# Nanobody substitutions against a DnaA helix-turn-helix domain

## The covered surface

The nanobody covered a largely hydrophobic patch of helix and loop, flanked by charged side chains, on the helix-turn-helix domain of DnaA from Sphingopyxis. All structures were predictions, and every outcome was computed from them rather than measured.

Target sequence: MQVASPPSQSPADGRAPSLGALLVKIASAYFNVGDEKDLFRSGRMPCVCRARWAVAMVLYSDIGWGKKRIAKFLIKDKKAIHHGLKRARALYQTDPQFFAGVELLRKEVFL

Starting nanobody: QVQLVESGGGLVQPGRSLRLSCAASGYRLRYLTLAWYRQAPGKQRELVASIDDDGSTNYADSVKGRFTISRDNGKNTVYLQMNSLKPEDTAVYYCNVPGSNYWGQGTQVTVSS

This is the structural model for those sequences.
């Protein structure tokens, strides 16, 4: 069984994929986000927001990243992460596409 | 199945040391954030220490300078070295992935004369 690589902490280490980057790639493909870099921007397209908050939810709830670290990673303030996680929890319970997207991401986390 | 298994608790005299271990399984990833919490009877669980995937640590003020969290390289195993133990450290110590519902069964630490 292949274990996922550790996340990068160095700006110069752009060749080694981090867990955050892997989750962004998978979520962008699943939610049909054309440019995955949009997850790090201020746009409010529904597919982008759903992908972003699915990533945030897995990082927070399954991997144990703090809100401050997630905020830094997604280039958002901590209040945005707090509210996005609330939205994600609601979507997880009410939106089958979002639930399935989160579960797809979780397959990269759990055996 | 996600499992968190704590070990290393026991009965010790004040001023002594213990080392707790936690092994996490059921994850593909080698590098999780893992944390130690403790719960004394009738009280809420409180964070004691955490270590994230890049090695950054955080401690409760009540244990700073006495407790050290560390991790085993390449594994989801963490340790809590508890020095200069005091009676108020008496609790069940739990390992957890912060923000998750994944908890171990806990290991009892009792500090008494």
């Amino acid at each position: 069984m292949q274990v996922a690589s550790p996340p990068s902490q160095s700006p110069a280490d752009g060749r080694a994929p981090s867990l955050g980057a892997l989750l962004v790639k998978i979520a962008s493909a699943y939610f049909n986000v054309g440019d995955e870099k949009d997850l790090f921007r201020s746009g409010r397209m529904p597919c982008v927001c759903r992908a972003r908050w699915a990533v945030a939810m897995v990082l927070y709830s399954d991997i144990g990243w703090g809100k401050k670290r997630i905020a830094k990673f997604l280039i958002k303030d901590k209040k945005a992460i707090h509210h996005g996680l609330k939205r994600a929890r609601a979507l997880y319970q009410t939106d089958p596409q979002f639930f399935a997207g989160v579960e797809l991401l979780r397959k990269e986390v759990f055996l | 199945q996600v499992q968190l298994v704590e070990s290393g608790g026991g009965l010790v005299q004040p001023g002594r040391s213990l080392r707790l271990s936690c092994a996490a399984s059921g994850y593909r990833l080698r590098y999780l954030t893992l944390a130690w919490y403790r719960q004394a009877p009738g009280k809420q669980r409180e964070l004691v220490a955490s270590i994230d995937d890049d090695g950054s640590t955080n401690y409760a003020d009540s244990v700073k300078g006495r407790f050290t969290i560390s991790r085993d390289n390449g594994k989801n195993t963490v340790y809590l070295q508890m020095n200069s133990l005091k009676p108020e450290d008496t609790a069940v110590y739990y390992c957890n992935v912060p923000g998750s519902n994944y908890w171990g069964q806990g290991t009892q630490v009792t500090v008494s004369s």

Numbering runs sequentially along each chain, not by an antibody scheme. Initially, CDR1 lay across the target's Leu19, Ile63, Gly64 and C-terminal residues, CDR2 faced its Arg69, and CDR3 reached Ile63, Arg106 and Phe110. Each design was built on and compared with the baseline, the best design up to that point.

## Contacts across the three CDRs

Tyr31 to Trp in CDR1, with Asp53 to Ser in CDR2, was predicted to be deleterious. Tyr31 had made no steady contact, whereas Asp53 had formed a salt bridge with the target's Arg69. The variant could not be placed confidently, but serine's lack of charge offered a plausible explanation.

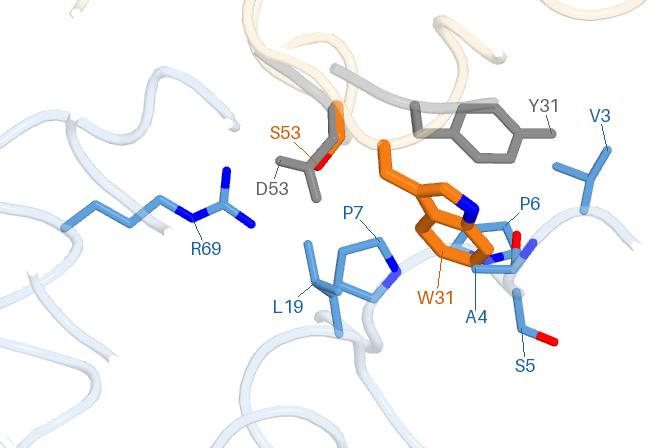
Tyr31 to Trp and Asp53 to Ser overlaid on the baseline pose near target Leu19 and Arg69, with old side chains gray, new ones orange and target residues blue. Only one of the repeated predictions is pictured each time, with dashes for its possible hydrogen bonds; the discussion ignores those that don't recur across predictions.

Arg30 to Asn in CDR1 and Tyr102 to Arg in CDR3 together ranked lower. Arg30 had no stable partner, but Tyr102 had hydrogen-bonded to the target's Arg106 and rested against Phe110. No reliable pose emerged; exchanging an aromatic ring for a positive charge near Arg106 may have been unfavorable.

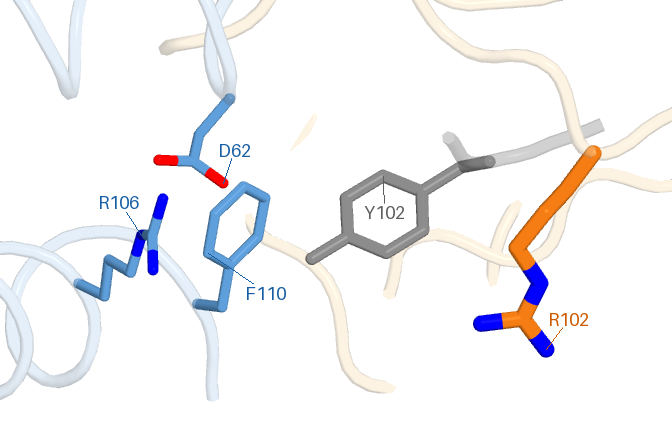
Tyr102 to Arg, with target Asp62, Arg106 and Phe110.

The modelled interaction weakened with Arg28 to Leu and Leu29 to Ile in CDR1. Arg28 had hydrogen-bonded to the target's C-terminal backbone, and Leu29 had touched its Leu19 and Val109. Leucine lacks arginine's side-chain donors and isoleucine branches closer to the backbone, but without a dependable pose neither change could be singled out.

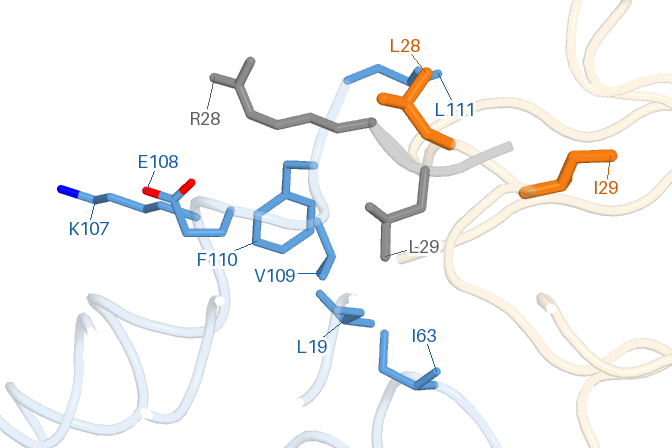
Arg28 to Leu and Leu29 to Ile, with target Leu19 and Lys107 through Leu111.

In CDR3, Pro98 to Ile with Ser100 to Tyr had a negative predicted effect. Pro98 had only grazed the target's Tyr60 and Gly64, and Ser100 its Ser61. The variant's placement was uncertain, perhaps because added bulk or the loss of proline's rigidity disturbed the loop.

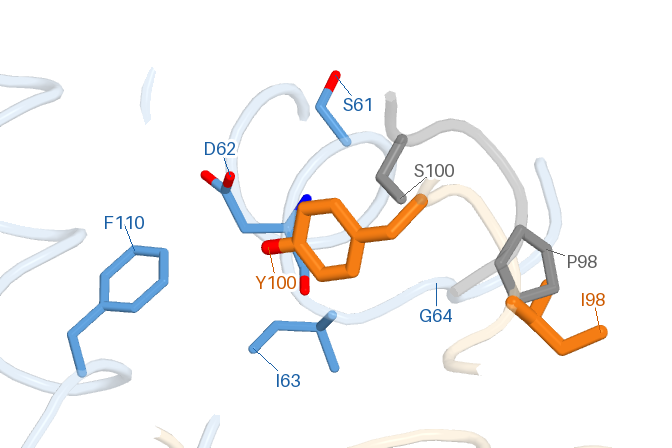
Pro98 to Ile and Ser100 to Tyr, with target Ser61 through Gly64 and Phe110.

## CDR3 and the target's Tyr60

Tyr27 to Arg in CDR1, combined with Gly99 to Asn in CDR3, was predicted to be beneficial and became the baseline. Gly99 had scarcely reached the target. Asn99 lay against the target's Tyr60 and hydrogen-bonded to its side chain and to the backbone of Tyr60 and Trp65, while the binder's Pro98 settled against Gly64.

Arg27 kept tyrosine's contact with the target's Phe110 but not Val109. The binder's Gly26 also lost a backbone hydrogen bond to Leu111, and Arg28 lost contacts with Lys107 and Glu108. The new amide's bonds probably outweighed these losses, although the substitutions were not separated.

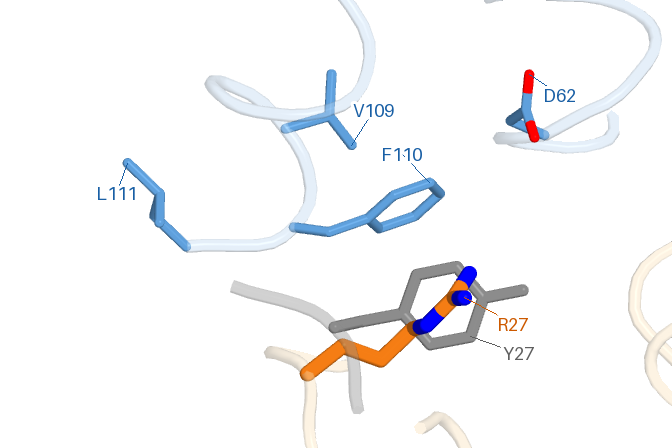
Tyr27 to Arg, with target Asp62, Val109, Phe110 and Leu111.

Pro98 to Tyr with Asn99 to Met ranked far lower. The complex could not be modelled confidently. Methionine cannot reproduce the amide's bonds to the target's Tyr60 and Trp65, and tyrosine may have been too large for proline's place against Gly64.

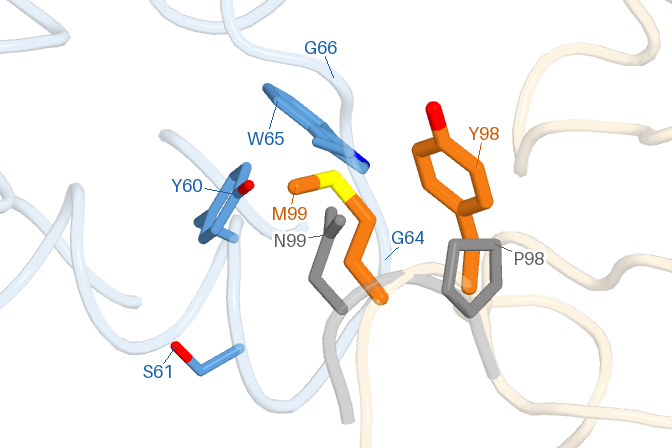
Pro98 to Tyr and Asn99 to Met overlaid on the baseline pose, with target Tyr60, Gly64 and Trp65.

Pairing Pro98 to Thr with Asn99 to Met was also predicted to be strongly deleterious, again with no reliable pose. Since threonine is small, bulk at position 98 seemed insufficient to explain both results. Each design had removed the proline ring as well as the amide.

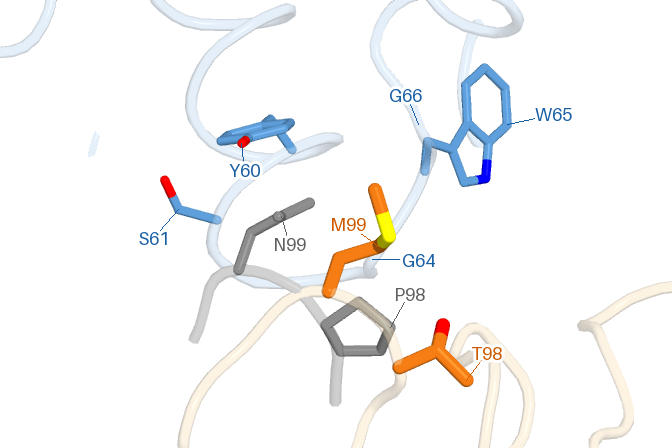
Pro98 to Thr and Asn99 to Met, with target Tyr60, Gly64 and Trp65.

## CDR1 along the target's Ile63 and Gly64

Leu32 to Phe and Thr33 to Asp, both in CDR1, were together expected to reduce affinity. Leu32 had packed against the target's Ile63, which Phe32 merely brushed. Asp33 kept the backbone pairing with Ile63 and gained a salt bridge to Arg69, but lacked threonine's hydrogen bond to the Gly64 backbone. The binder's Asn99 also lost its bond to the Tyr60 backbone. The added charge pair apparently did not compensate.

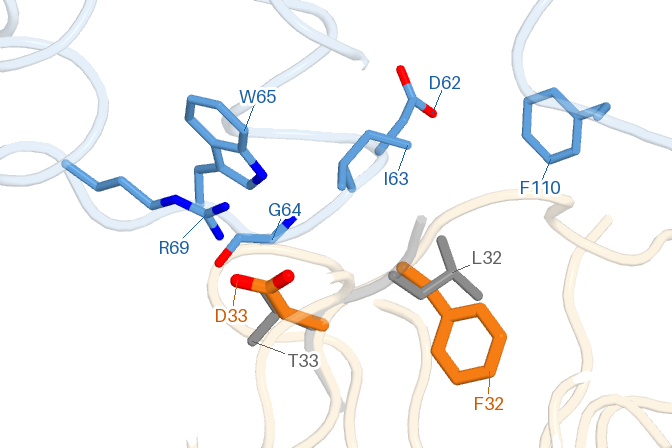
Leu32 to Phe and Thr33 to Asp, with target Ile63, Gly64 and Arg69.

With Arg28 to Ala and Thr33 to Val, the modelled interaction grew stronger, and both were carried forward. Arg28 had no steady contact in this baseline, whereas Ala28 sat against the target's Phe110. Val33 retained the backbone bond to Ile63 and the packing on Gly64, and additionally reached Trp65.

Valine resembles threonine in shape but carries a methyl in place of the hydroxyl. Nonpolar contact at both positions may have offset the loss of that hydroxyl's bond to Gly64, and of Asn99's bond to the Tyr60 backbone.

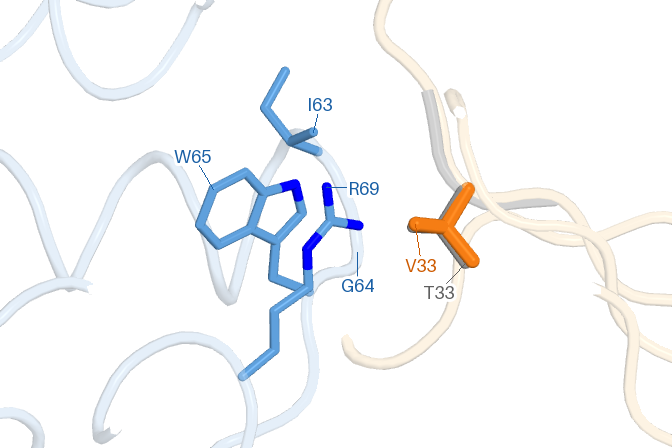
Thr33 to Val, with target Ile63, Gly64, Trp65 and Arg69.

Val33 to Leu with Asp52 to Asn in CDR2 ranked lower. Leu33 preserved valine's contacts, while the neutral Asn52 lost the salt bridge to the target's Arg69 and found no other partner. The missing charge was the likelier cause.

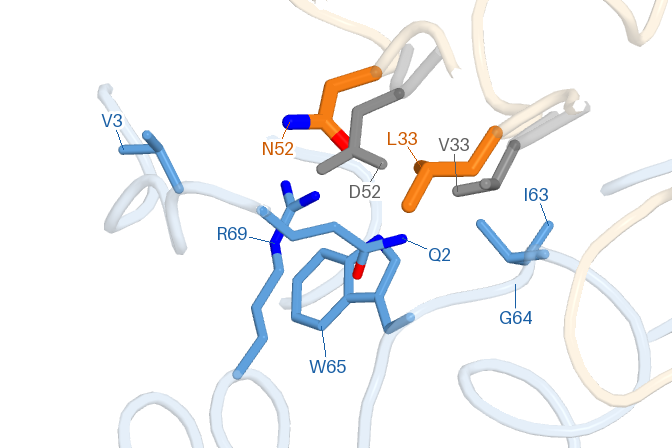
Val33 to Leu and Asp52 to Asn, with target Ile63, Gly64, Trp65 and Arg69.

## The center of the patch

The predicted effect of Val97 to Lys and Asn99 to Trp in CDR3 was strongly negative. Val97 had rested on the target's Ile63, and Asn99 had bonded to Tyr60 and Trp65. No credible pose was obtained, consistent with placing a charge against a hydrophobic residue and a large ring where a compact amide had fitted.

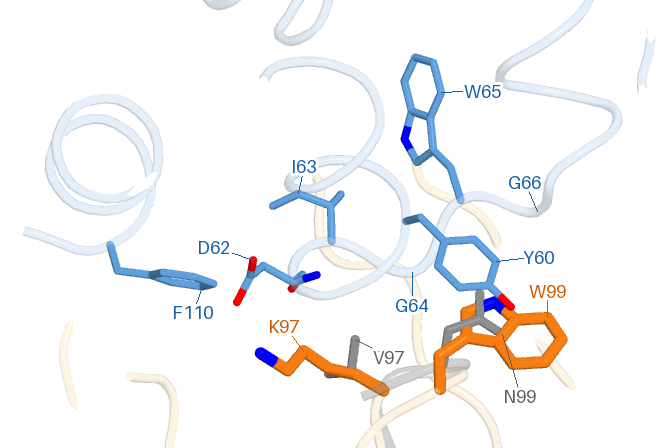
Val97 to Lys and Asn99 to Trp overlaid on the baseline pose, with target Tyr60, Ile63 and Trp65.

Leu32 to Ile with Tyr102 to Gly weakened the modelled interaction. Ile32 still touched the target's Ile63 but lost leucine's contact with Phe110. Tyr102, which by then hydrogen-bonded to Asp62 and packed against Asp62 and Phe110, gave way to a glycine without steady contacts. The binder's Asn99 regained its bond to the Tyr60 backbone, but Val33 lost Trp65. Reduced coverage of Phe110 plausibly contributed.

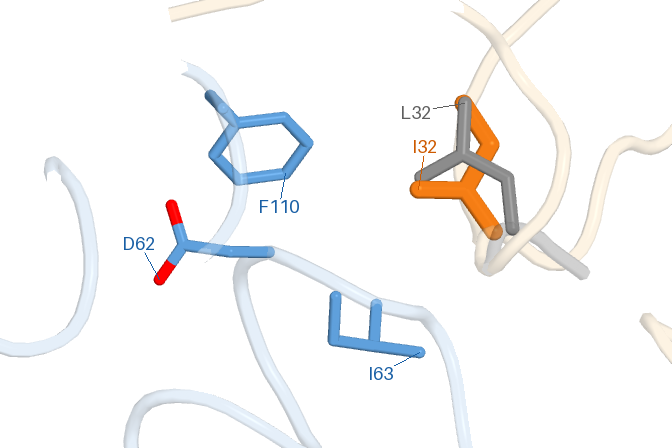
Leu32 to Ile, with target Asp62, Ile63 and Phe110.

Asp52 to Glu and Asn99 to Asp were jointly expected to reduce affinity sharply. The pose was unresolved. Glutamate kept the charge that had paired with the target's Arg69, though on a longer side chain. Aspartate matches asparagine in size but cannot donate a hydrogen bond to a backbone carbonyl, which may have mattered near the target's Trp65.

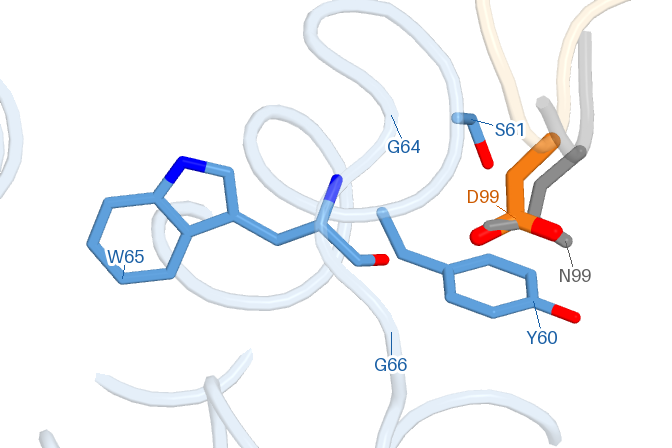
Asn99 to Asp overlaid on the baseline pose, with target Tyr60, Gly64 and Trp65.

A large predicted loss followed Val33 to Phe with Pro98 to Ala. Both original residues had lain against the target's Gly64, and the variant had no trustworthy pose. Phenylalanine may have crowded this loop while alanine relaxed the shape of CDR3.

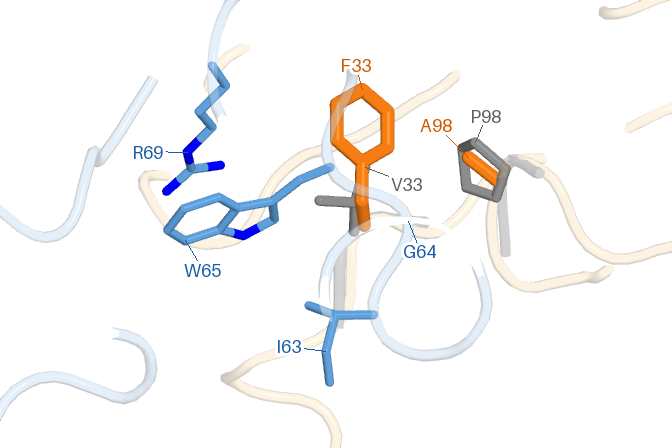
Val33 to Phe and Pro98 to Ala, with target Ile63, Gly64 and Trp65.

## Polar contacts at the target's Arg69 and Tyr60

Val33 to Ile with Asp53 to His ranked far lower. Ile33 kept all of valine's contacts, but His53 made only glancing contact with the target's Arg69 in place of a salt bridge. As with Ser53 and Asn52, removing a CDR2 carboxylate appeared costly, though the contacts did not fully explain the size of the drop.

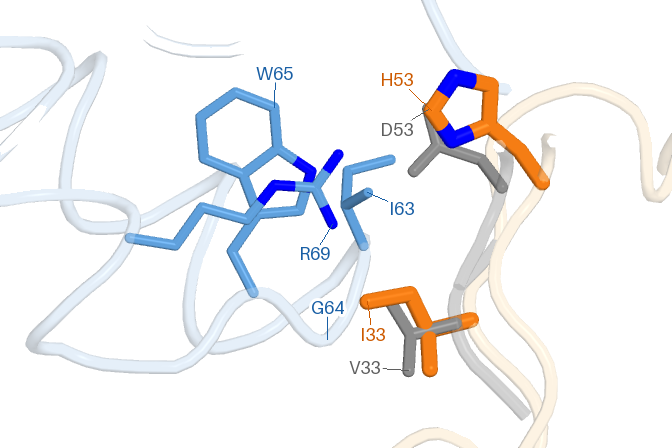
Val33 to Ile and Asp53 to His, with target Gly64, Trp65 and Arg69.

Leu29 to Ala in CDR1 with Asp54 to Glu in CDR2 was expected to enhance affinity, and this design became the baseline. Position 29 had no steady contact immediately before or after the change. Glu54, a methylene longer than the unengaged Asp54, formed a salt bridge with the target's Arg69, and the binder's Arg27 gained packing against Leu111. Glutamate's reach was a plausible source of the gain, but was not tested alone.

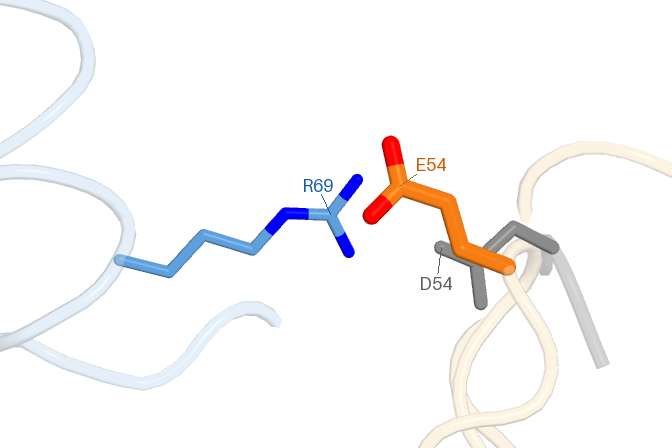
Asp54 to Glu, with target Arg69.

Asn99 to Leu and Tyr102 to Glu in CDR3 had a negative predicted effect. Leu99 still lay against the target's Tyr60 but made none of the amide's hydrogen bonds. Glu102 lost tyrosine's contacts with Phe110 and Asp62, whose like charge may have repelled it, and the binder's Val97 lost contact with Ile63.

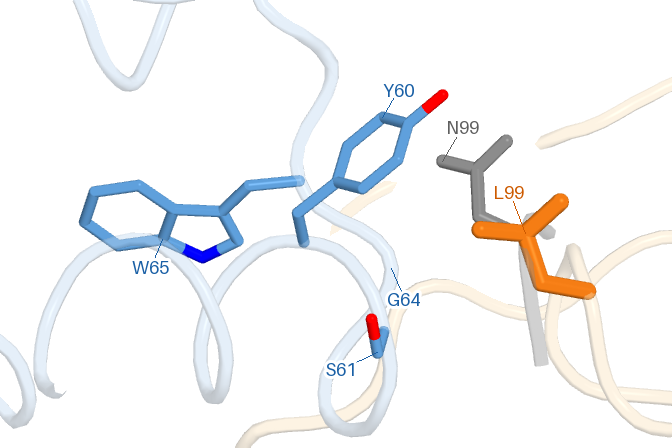
Asn99 to Leu, with target Tyr60, Ser61, Gly64 and Trp65.

## The complex as a whole

The best design carried Tyr27 to Arg, Arg28 to Ala, Leu29 to Ala, Thr33 to Val, Asp54 to Glu and Gly99 to Asn. It ranked far above the starting nanobody, and its interface was predicted with moderate confidence.

Final nanobody: QVQLVESGGGLVQPGRSLRLSCAASGRAARYLVLAWYRQAPGKQRELVASIDDEGSTNYADSVKGRFTISRDNGKNTVYLQMNSLKPEDTAVYYCNVPNSNYWGQGTQVTVSS

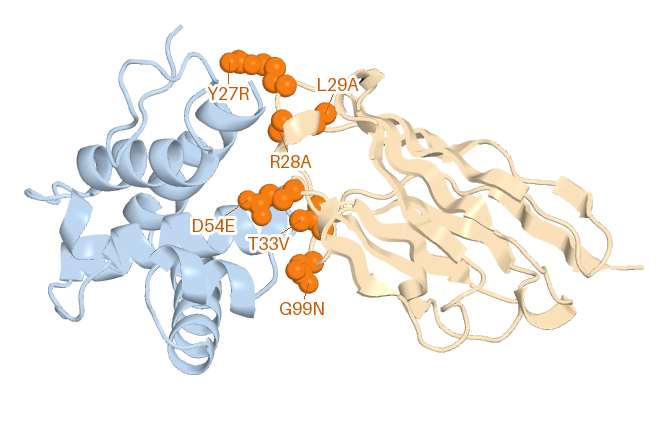
The final complex, with the target pale blue, the binder pale orange and side chains that differ from the start as orange spheres.

## What the target surface favored

Because substitutions came in pairs, preferences at single positions remain inferences. The predictions favored carboxylates around the target's Arg69, supplied by the binder's Asp52, Asp53 and Glu54. They also favored a compact amide, Asn99, bonding to the target's Tyr60 and Trp65 backbone, with Pro98 beside it against Gly64.

Modest aliphatic side chains suited the center of the modelled interface. The binder's Leu32 and Val97 covered the target's Ile63, while Val33 paired with the Ile63 backbone and packed against Gly64 and Trp65. The binder's Arg27, Ala28 and Tyr102 covered the target's Phe110, with Arg27 also hydrogen-bonding to the Leu111 backbone and Tyr102 to Asp62. Tyr31 touched the target's Leu19.

The predictions disfavored designs that neutralized the binder's Asp52 or Asp53, replaced Pro98, Asn99 or Tyr102, put aromatic rings at positions 32 or 33, or introduced a charge at position 97.